# Nanobody design against an L-amino acid ligase C-terminal domain

The target is an L-amino acid ligase C-terminal domain-containing protein from an unclassified Mesorhizobium.

Target sequence: MRRSHSQTAVARFLVPDREGTLDWIGGDNRAAAVSGVAEVKLYLEPKTPIVRNGDTGDLIGYVIAASPTRARADAILQRAVGLIDWSITPFST

Starting nanobody, numbered sequentially: QVQLQESGGGLVQPGGSLRLSCAASGTGSLSIFVGWYRQAPGKERELVASIITGRYISYAESVEGRFTISRDNVKNTLYLQMNSLKPEDTAMYYCRDDFYDSWGQGTQVTVSS

Predicted structure:
């Protein structure tokens, strides 16, 4: 039996705050456990250089949430993203 | 940065079909979160359809079952197949990439006899 669930999905991108070497990233497992989070994806691993080119290649990752309403999905995203943290050491000259 | 250009709009009779295209160009590819919006005269712009990662698809209730969103990552293009068109679908249609906060210029769809 096919049933269409009335769900709205939204994503939020994990955008680095600077260029440099990604030292560590954490909290992704806790974010994935938040009710309504559909996916947490990390593109980068620690020790990966980040160069800001202004495209999706710059991203650390993303979080996707789904809920019957856009407002609830946005709130879920805000909570989940708030559990994720990272450290970037700037490149030396 | 991504520049978006819609095409495929036009005048069509009720019950007809159109396929909209949104070609992306510039230094990057379409992000994972893209969608189609529309704005009829005197109304607010509304979400028509969105697709995230190719797996999470959402439609406005008024178009569900009639419209199909899809994307082609090789061509860097977003599509909207519109079937069983109604006069109420008359609007300017825009594509959007949520990562870049980029919008196209729009393509007009007019459904009338």
């Amino acid at each position: 039996m096919r049933r269409s669930h009335s769900q709205t999905a939204v994503a939020r991108f994990l955008v680095p705050d600077r260029e440099g070497t990604l030292d560590w990233i954490g909290g992704d497992n806790r974010a994935a456990a938040v009710s309504g989070v559909a996916e947490v994806k990390l593109y980068l691993e620690p020790k990966t250089p980040i160069v800001r080119n202004g495209d999706t290649g710059d991203l650390i990752g993303y979080v996707i949430a789904a809920s019957p309403t856009r407002a609830r999905a946005d709130a879920i995203l805000q909570r989940a993203v708030g559990l994720i943290d990272w450290s970037i050491t700037p490149f030396s000259t | 940065q991504v520049q978006l250009q819609e095409s495929g709009g036009g005048l069509v009779q009720p019950g007809g079909s159109l396929r909209l295209s949104c070609a992306a160009s510039g230094t990057g590819s379409l992000s994972i979160f893209v969608g189609w919006y529309r704005q009829a005269p005197g109304k607010e712009r509304e979400l028509v359809a969105s697709i995230i990662t190719g797996r999470y698809i959402s439609y406005a209730e008024s178009v569900e079952g009639r419209f199909t969103i899809s994307r082609d990552n090789v061509k860097n293009t977003l599509y909207l197949q519109m079937n069983s068109l109604k006069p109420e679908d008359t609007a300017m249609y825009y594509c959007r990439d949520d990562f870049y906060d980029s919008w196209g210029q729009g393509t007009q769809v007019t459904v009338s006899s």

None of these binders has been made or tested; all structures and binding effects are computed predictions.

## S58→T

Would you expect S58→T in CDR2 to loosen the starting nanobody's hold on the target?

Prediction: No, it tightens it. S58 only grazes target Q7, T8 and A9, whereas T58 packs against T8 and hydrogen-bonds to the A9 backbone. Threonine's extra methyl probably helps seat it on this strand. This design becomes the template, the best so far, on which further changes are made.

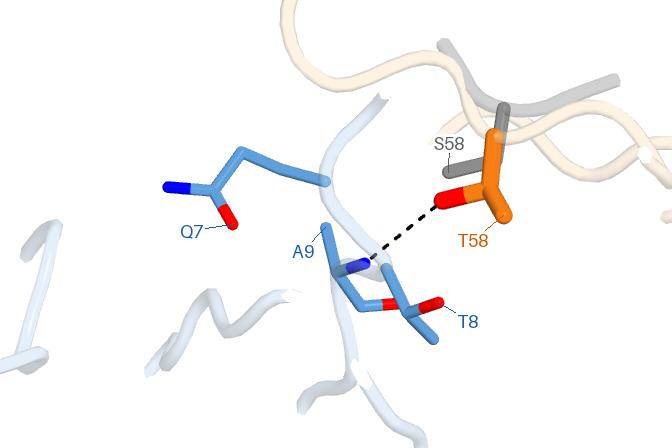
S58→T beside target Q7, T8 and A9, with the old side chain gray, the new one orange and target residues blue. Each close-up shows one of several predicted models, with close polar atoms joined by dashes; the discussion ignores those that don't recur across predictions.

## F99→V

Would swapping the template for the F99→V variant improve our hit?

Prediction: No, a large setback. In CDR3, F99 rests against target F13, D55, T56 and L59. With valine, no reliable binding pose emerges. Valine is hydrophobic too, but probably too short to span that patch.

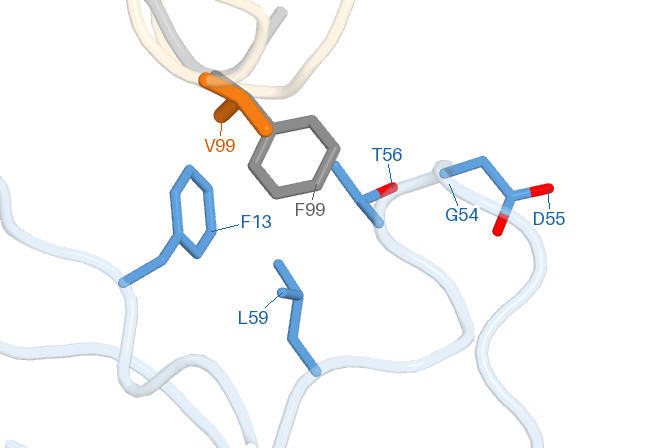
F99→V with target F13, G54, D55, T56 and L59.

## I57→N

Is the I57→N variant a stronger binder than the template, or a weaker one?

Prediction: Neither; it binds about equally. Both side chains at this CDR2 position merely brush target Q7, so a polar replacement seems to have little to disturb. The template keeps I57.

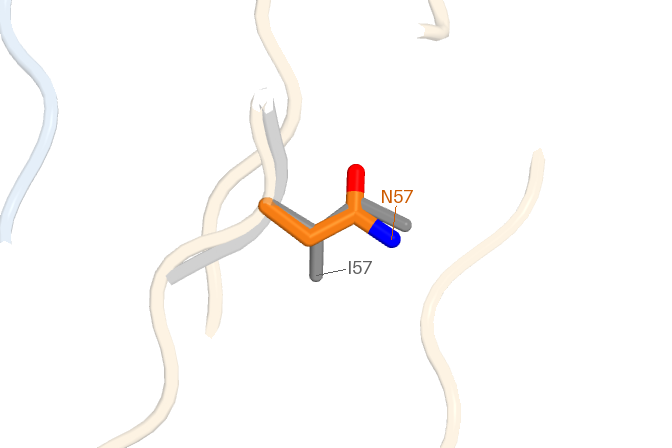
I57→N, with no target residue near enough to draw.

## F99→D

Would you expect F99→D to loosen the hold?

Prediction: Yes, it loosens greatly, and the model cannot place the binder with confidence. Aspartate removes the ring that meets target F13 and L59, and its negative charge may also repel target D55.

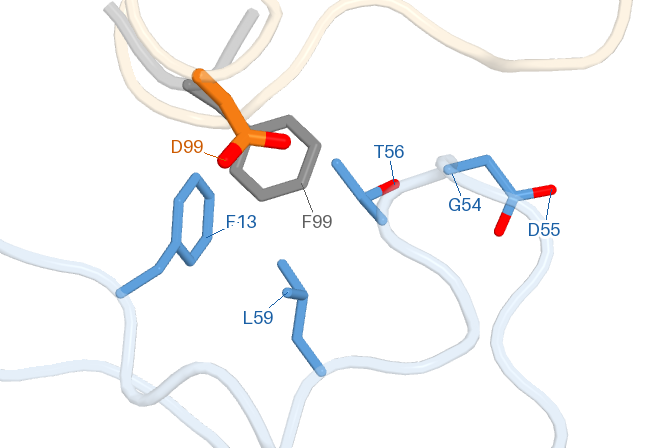
F99→D with target F13, G54, D55, T56 and L59.

## F33→A

Would replacing the template with the F33→A variant improve our hit?

Prediction: No, it's a lateral move. F33, in CDR1, lies against target V10, A11 and F13, while alanine retains only F13. The contacts do not explain why that loss costs so little. The template keeps F33.

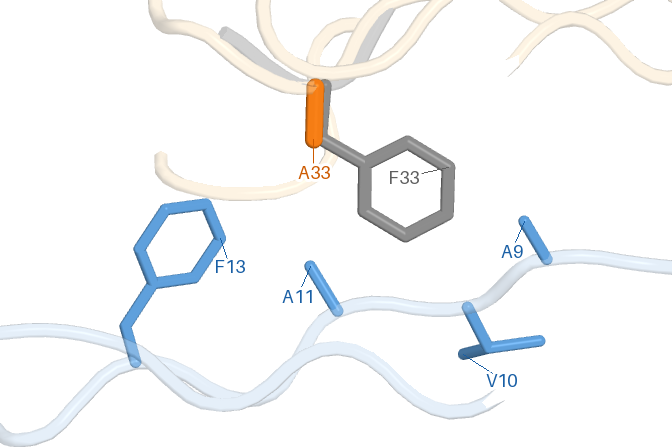
F33→A with target A9, V10, A11 and F13.

## S31→N

Which better describes the S31→N variant: stronger than the template, or weaker?

Prediction: A weaker binder. Either residue at this CDR1 position only skims target F13 and T56, but contacts shift elsewhere. Binder F33 trades target V10 for R12 and Y62, and binder F99 gains G54. Binder Y56 loses its hydrogen bond to target E39, and binder Y100 its packing on D55. The larger asparagine may nudge the whole interface into a poorer fit.

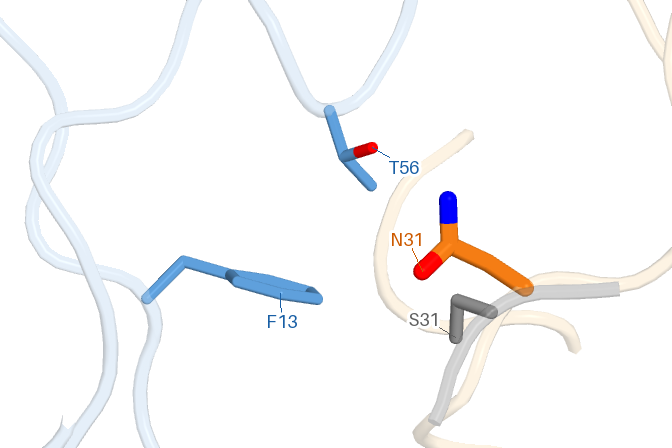
S31→N with target F13 and T56.

## F99→Q

Would you expect F99→Q to weaken the binder's grip?

Prediction: Yes, severely, leaving no dependable pose. Glutamine is longer than valine and lacks aspartate's charge, yet fares no better. Together, the three changes suggest that the patch around target F13 and L59 needs a broad, hydrophobic ring.

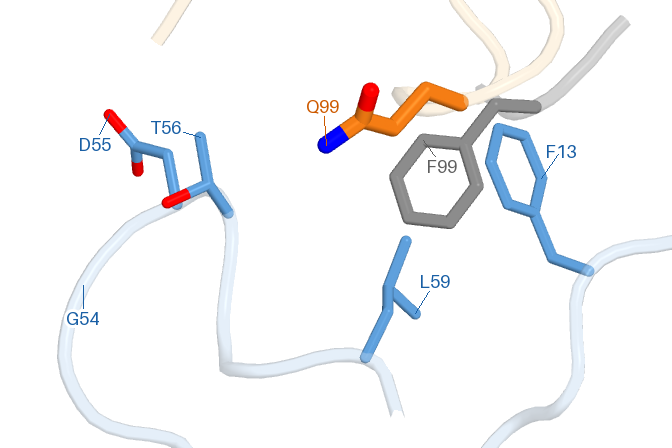
F99→Q with target F13, G54, D55, T56 and L59.

## I32→S

Would trading the template for the I32→S variant improve our hit?

Prediction: No, a major setback. I32, in CDR1, packs against the rings of target F13 and Y62. Small, polar serine probably cannot cover that aromatic surface, and the model finds no convincing arrangement for the complex.

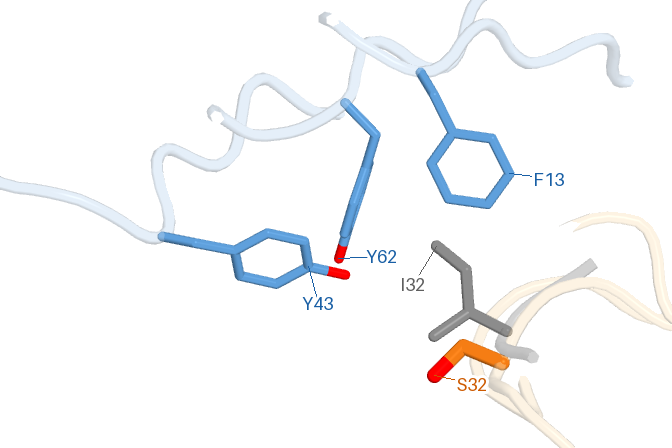
I32→S with target F13, Y43 and Y62.

## T58→Y

Does T58→Y give a stronger binder than the template, or a weaker one?

Prediction: A much weaker one. Tyrosine still packs against target T8, but the hydrogen bond to the A9 backbone disappears. Its bulky ring likely prevents the close approach to the strand that threonine allows.

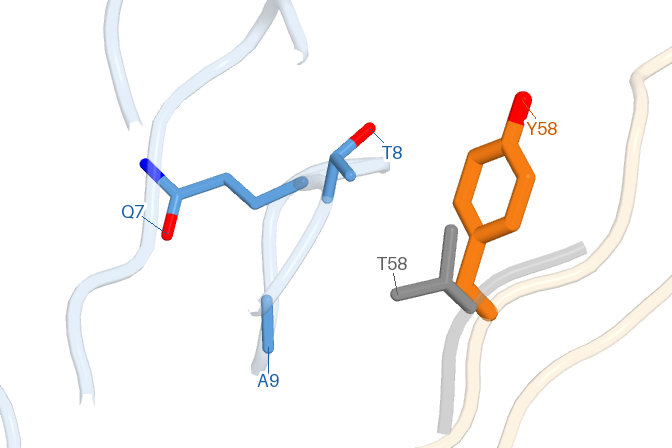
T58→Y with target Q7, T8 and A9.

## F33→W

Would you expect F33→W to loosen the hold?

Prediction: No, it tightens it. Tryptophan meets the same target residues as phenylalanine: V10, A11 and F13. Its larger ring system may cover them more fully, although alanine's near-neutral result shows that size alone is not the explanation. W33 joins T58 in the template.

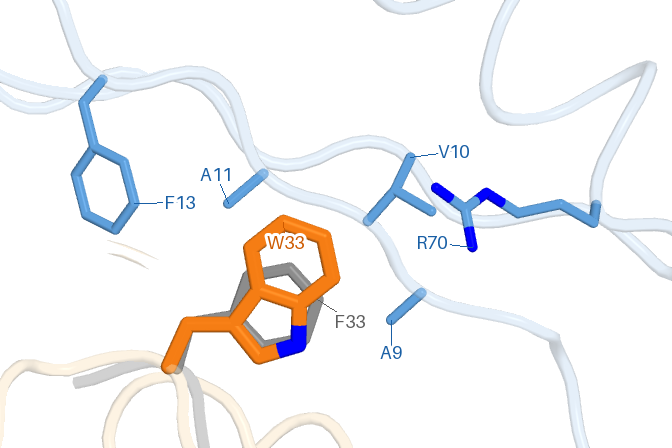
F33→W with target A9, V10, A11, F13 and R70.

## R55→T

Would switching from the template to the R55→T variant improve our hit?

Prediction: No, it's a sideways step. R55, in CDR2, forms a salt bridge with target E39, while threonine makes no lasting contact. The bridge may contribute little because water competes for both charges. The template keeps R55.

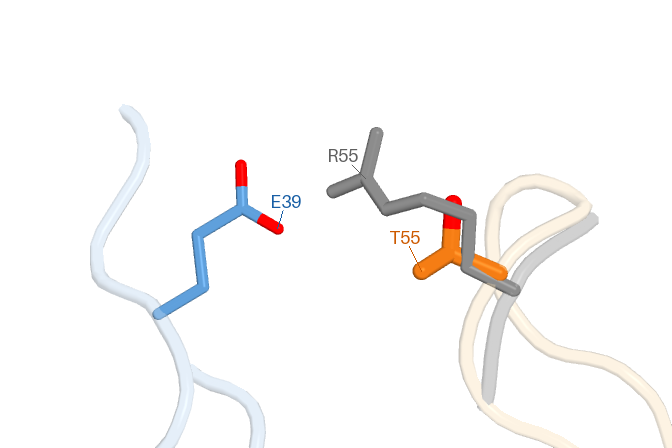
R55→T with target E39.

## I52→Y

Which better describes the I52→Y variant: a stronger binder or a weaker one?

Prediction: A far weaker one, with no trustworthy pose. I52, in CDR2, nestles against target A9, V10, A11 and I64. This nonpolar site suits a compact, branched side chain and probably has no room for tyrosine.

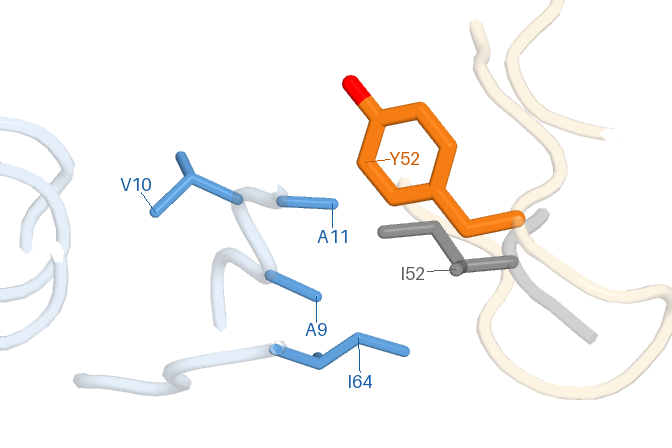
I52→Y with target A9, V10, A11 and I64.

## T58→S

Would you expect T58→S to loosen the template's hold?

Prediction: Yes, it loosens. This restores the original serine, now alongside W33. Serine here keeps the hydrogen bond to the target's A9 backbone but loses the packing against T8, which supports the idea that threonine's methyl matters.

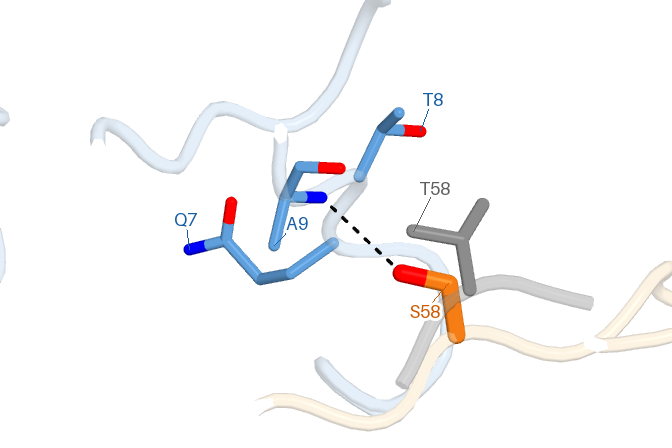
T58→S with target Q7, T8 and A9.

## Y56→E

Would swapping the template for the Y56→E variant improve our hit?

Prediction: No, a large setback. Y56, in CDR2, lies against target A38 and I64 and hydrogen-bonds to E39. Glutamate gives up the ring and would bring a like charge near E39, which may explain why its placement on the target becomes uncertain.

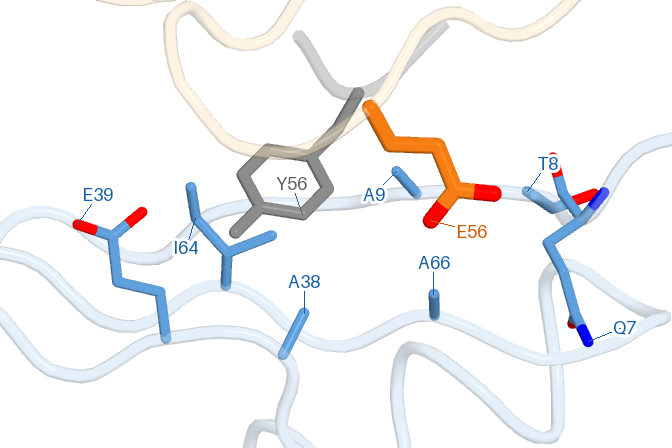
Y56→E, overlaid on the earlier design's pose, with target residues including A38, E39 and I64.

## I57→L

Is the I57→L variant stronger than the template, or weaker?

Prediction: Neither; it binds equivalently. Leucine grazes target M1, R2 and R3 as well as Q7, but such glancing contacts near the chain's end seem to add little. The template again keeps I57.

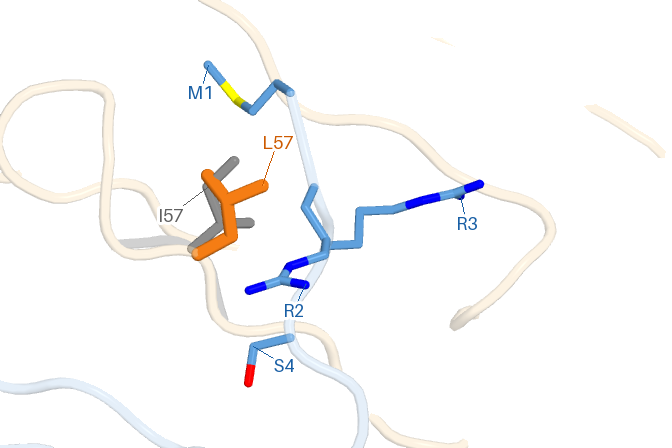
I57→L with target M1, R2, R3 and S4.

## Y56→T

Would you expect Y56→T to loosen the hold?

Prediction: Yes, sharply, and again no credible pose emerges. Threonine has a hydroxyl but is probably too short to cover target A38 and I64 while reaching E39. Since it is uncharged, repulsion alone cannot explain both losses at this position.

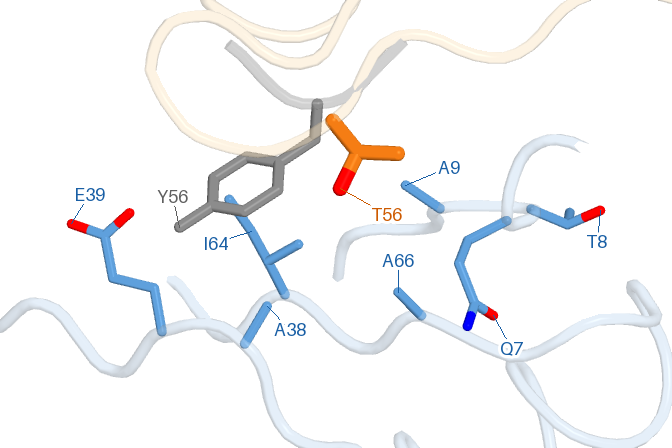
Y56→T, overlaid on the earlier design's pose, with target residues including A38, E39 and I64.

## Y100→S

Would replacing the template with the Y100→S variant improve our hit?

Prediction: No, a setback. Y100, in CDR3, packs against target D55 and T56 and hydrogen-bonds to the T56 backbone. Serine sustains none of these contacts, presumably for lack of reach.

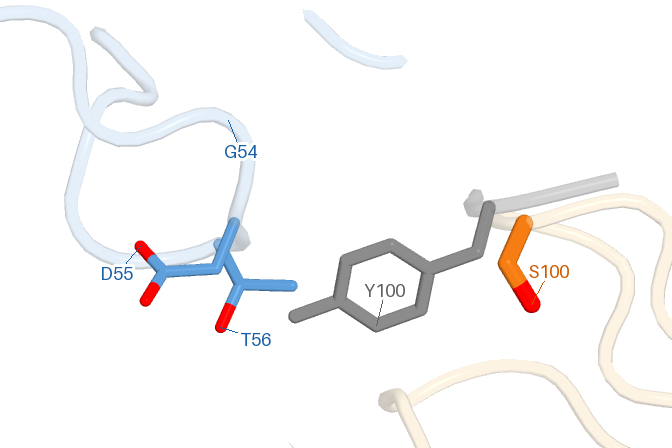
Y100→S with target G54, D55 and T56.

## The final design

The best design carries S58→T and F33→W. It is predicted to bind far better than the starting nanobody, with a confidently modelled interface.

Final sequence: QVQLQESGGGLVQPGGSLRLSCAASGTGSLSIWVGWYRQAPGKERELVASIITGRYITYAESVEGRFTISRDNVKNTLYLQMNSLKPEDTAMYYCRDDFYDSWGQGTQVTVSS

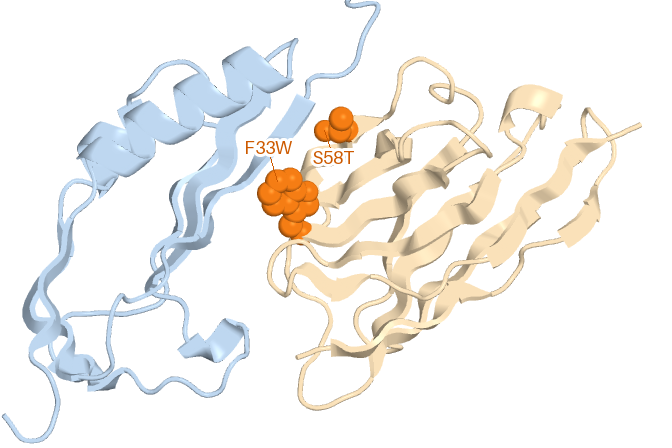
The final complex, with the target pale blue, the binder pale orange and the changed side chains as orange spheres.

## What this target wants

The predictions favor hydrophobic coverage of the target strand from A9 to F13 and its neighbors. Binder I32 supplies a branched side chain for target F13 and Y62, and binder I52 a compact one for A9 to A11 and I64. Binder F99 provides a broad ring beside target F13 and L59. Tryptophan is the best residue tried at binder position 33, although alanine does about as well as phenylalanine.

The favored polar contacts come paired with packing. Binder Y56 covers target A38 and I64 while bonding to E39, binder T58 meets T8 and the A9 backbone, and binder Y100 lies along D55 and T56. Binder T53 also packs against target Y62, and framework E64 hydrogen-bonds to target S6, but neither is varied here.

Binder positions 55 and 57 tolerate the changes tried. The predictions argue against smaller or more polar side chains at 32, 56, 99 and 100, tyrosine at 52 or 58, serine at 58, and asparagine at 31.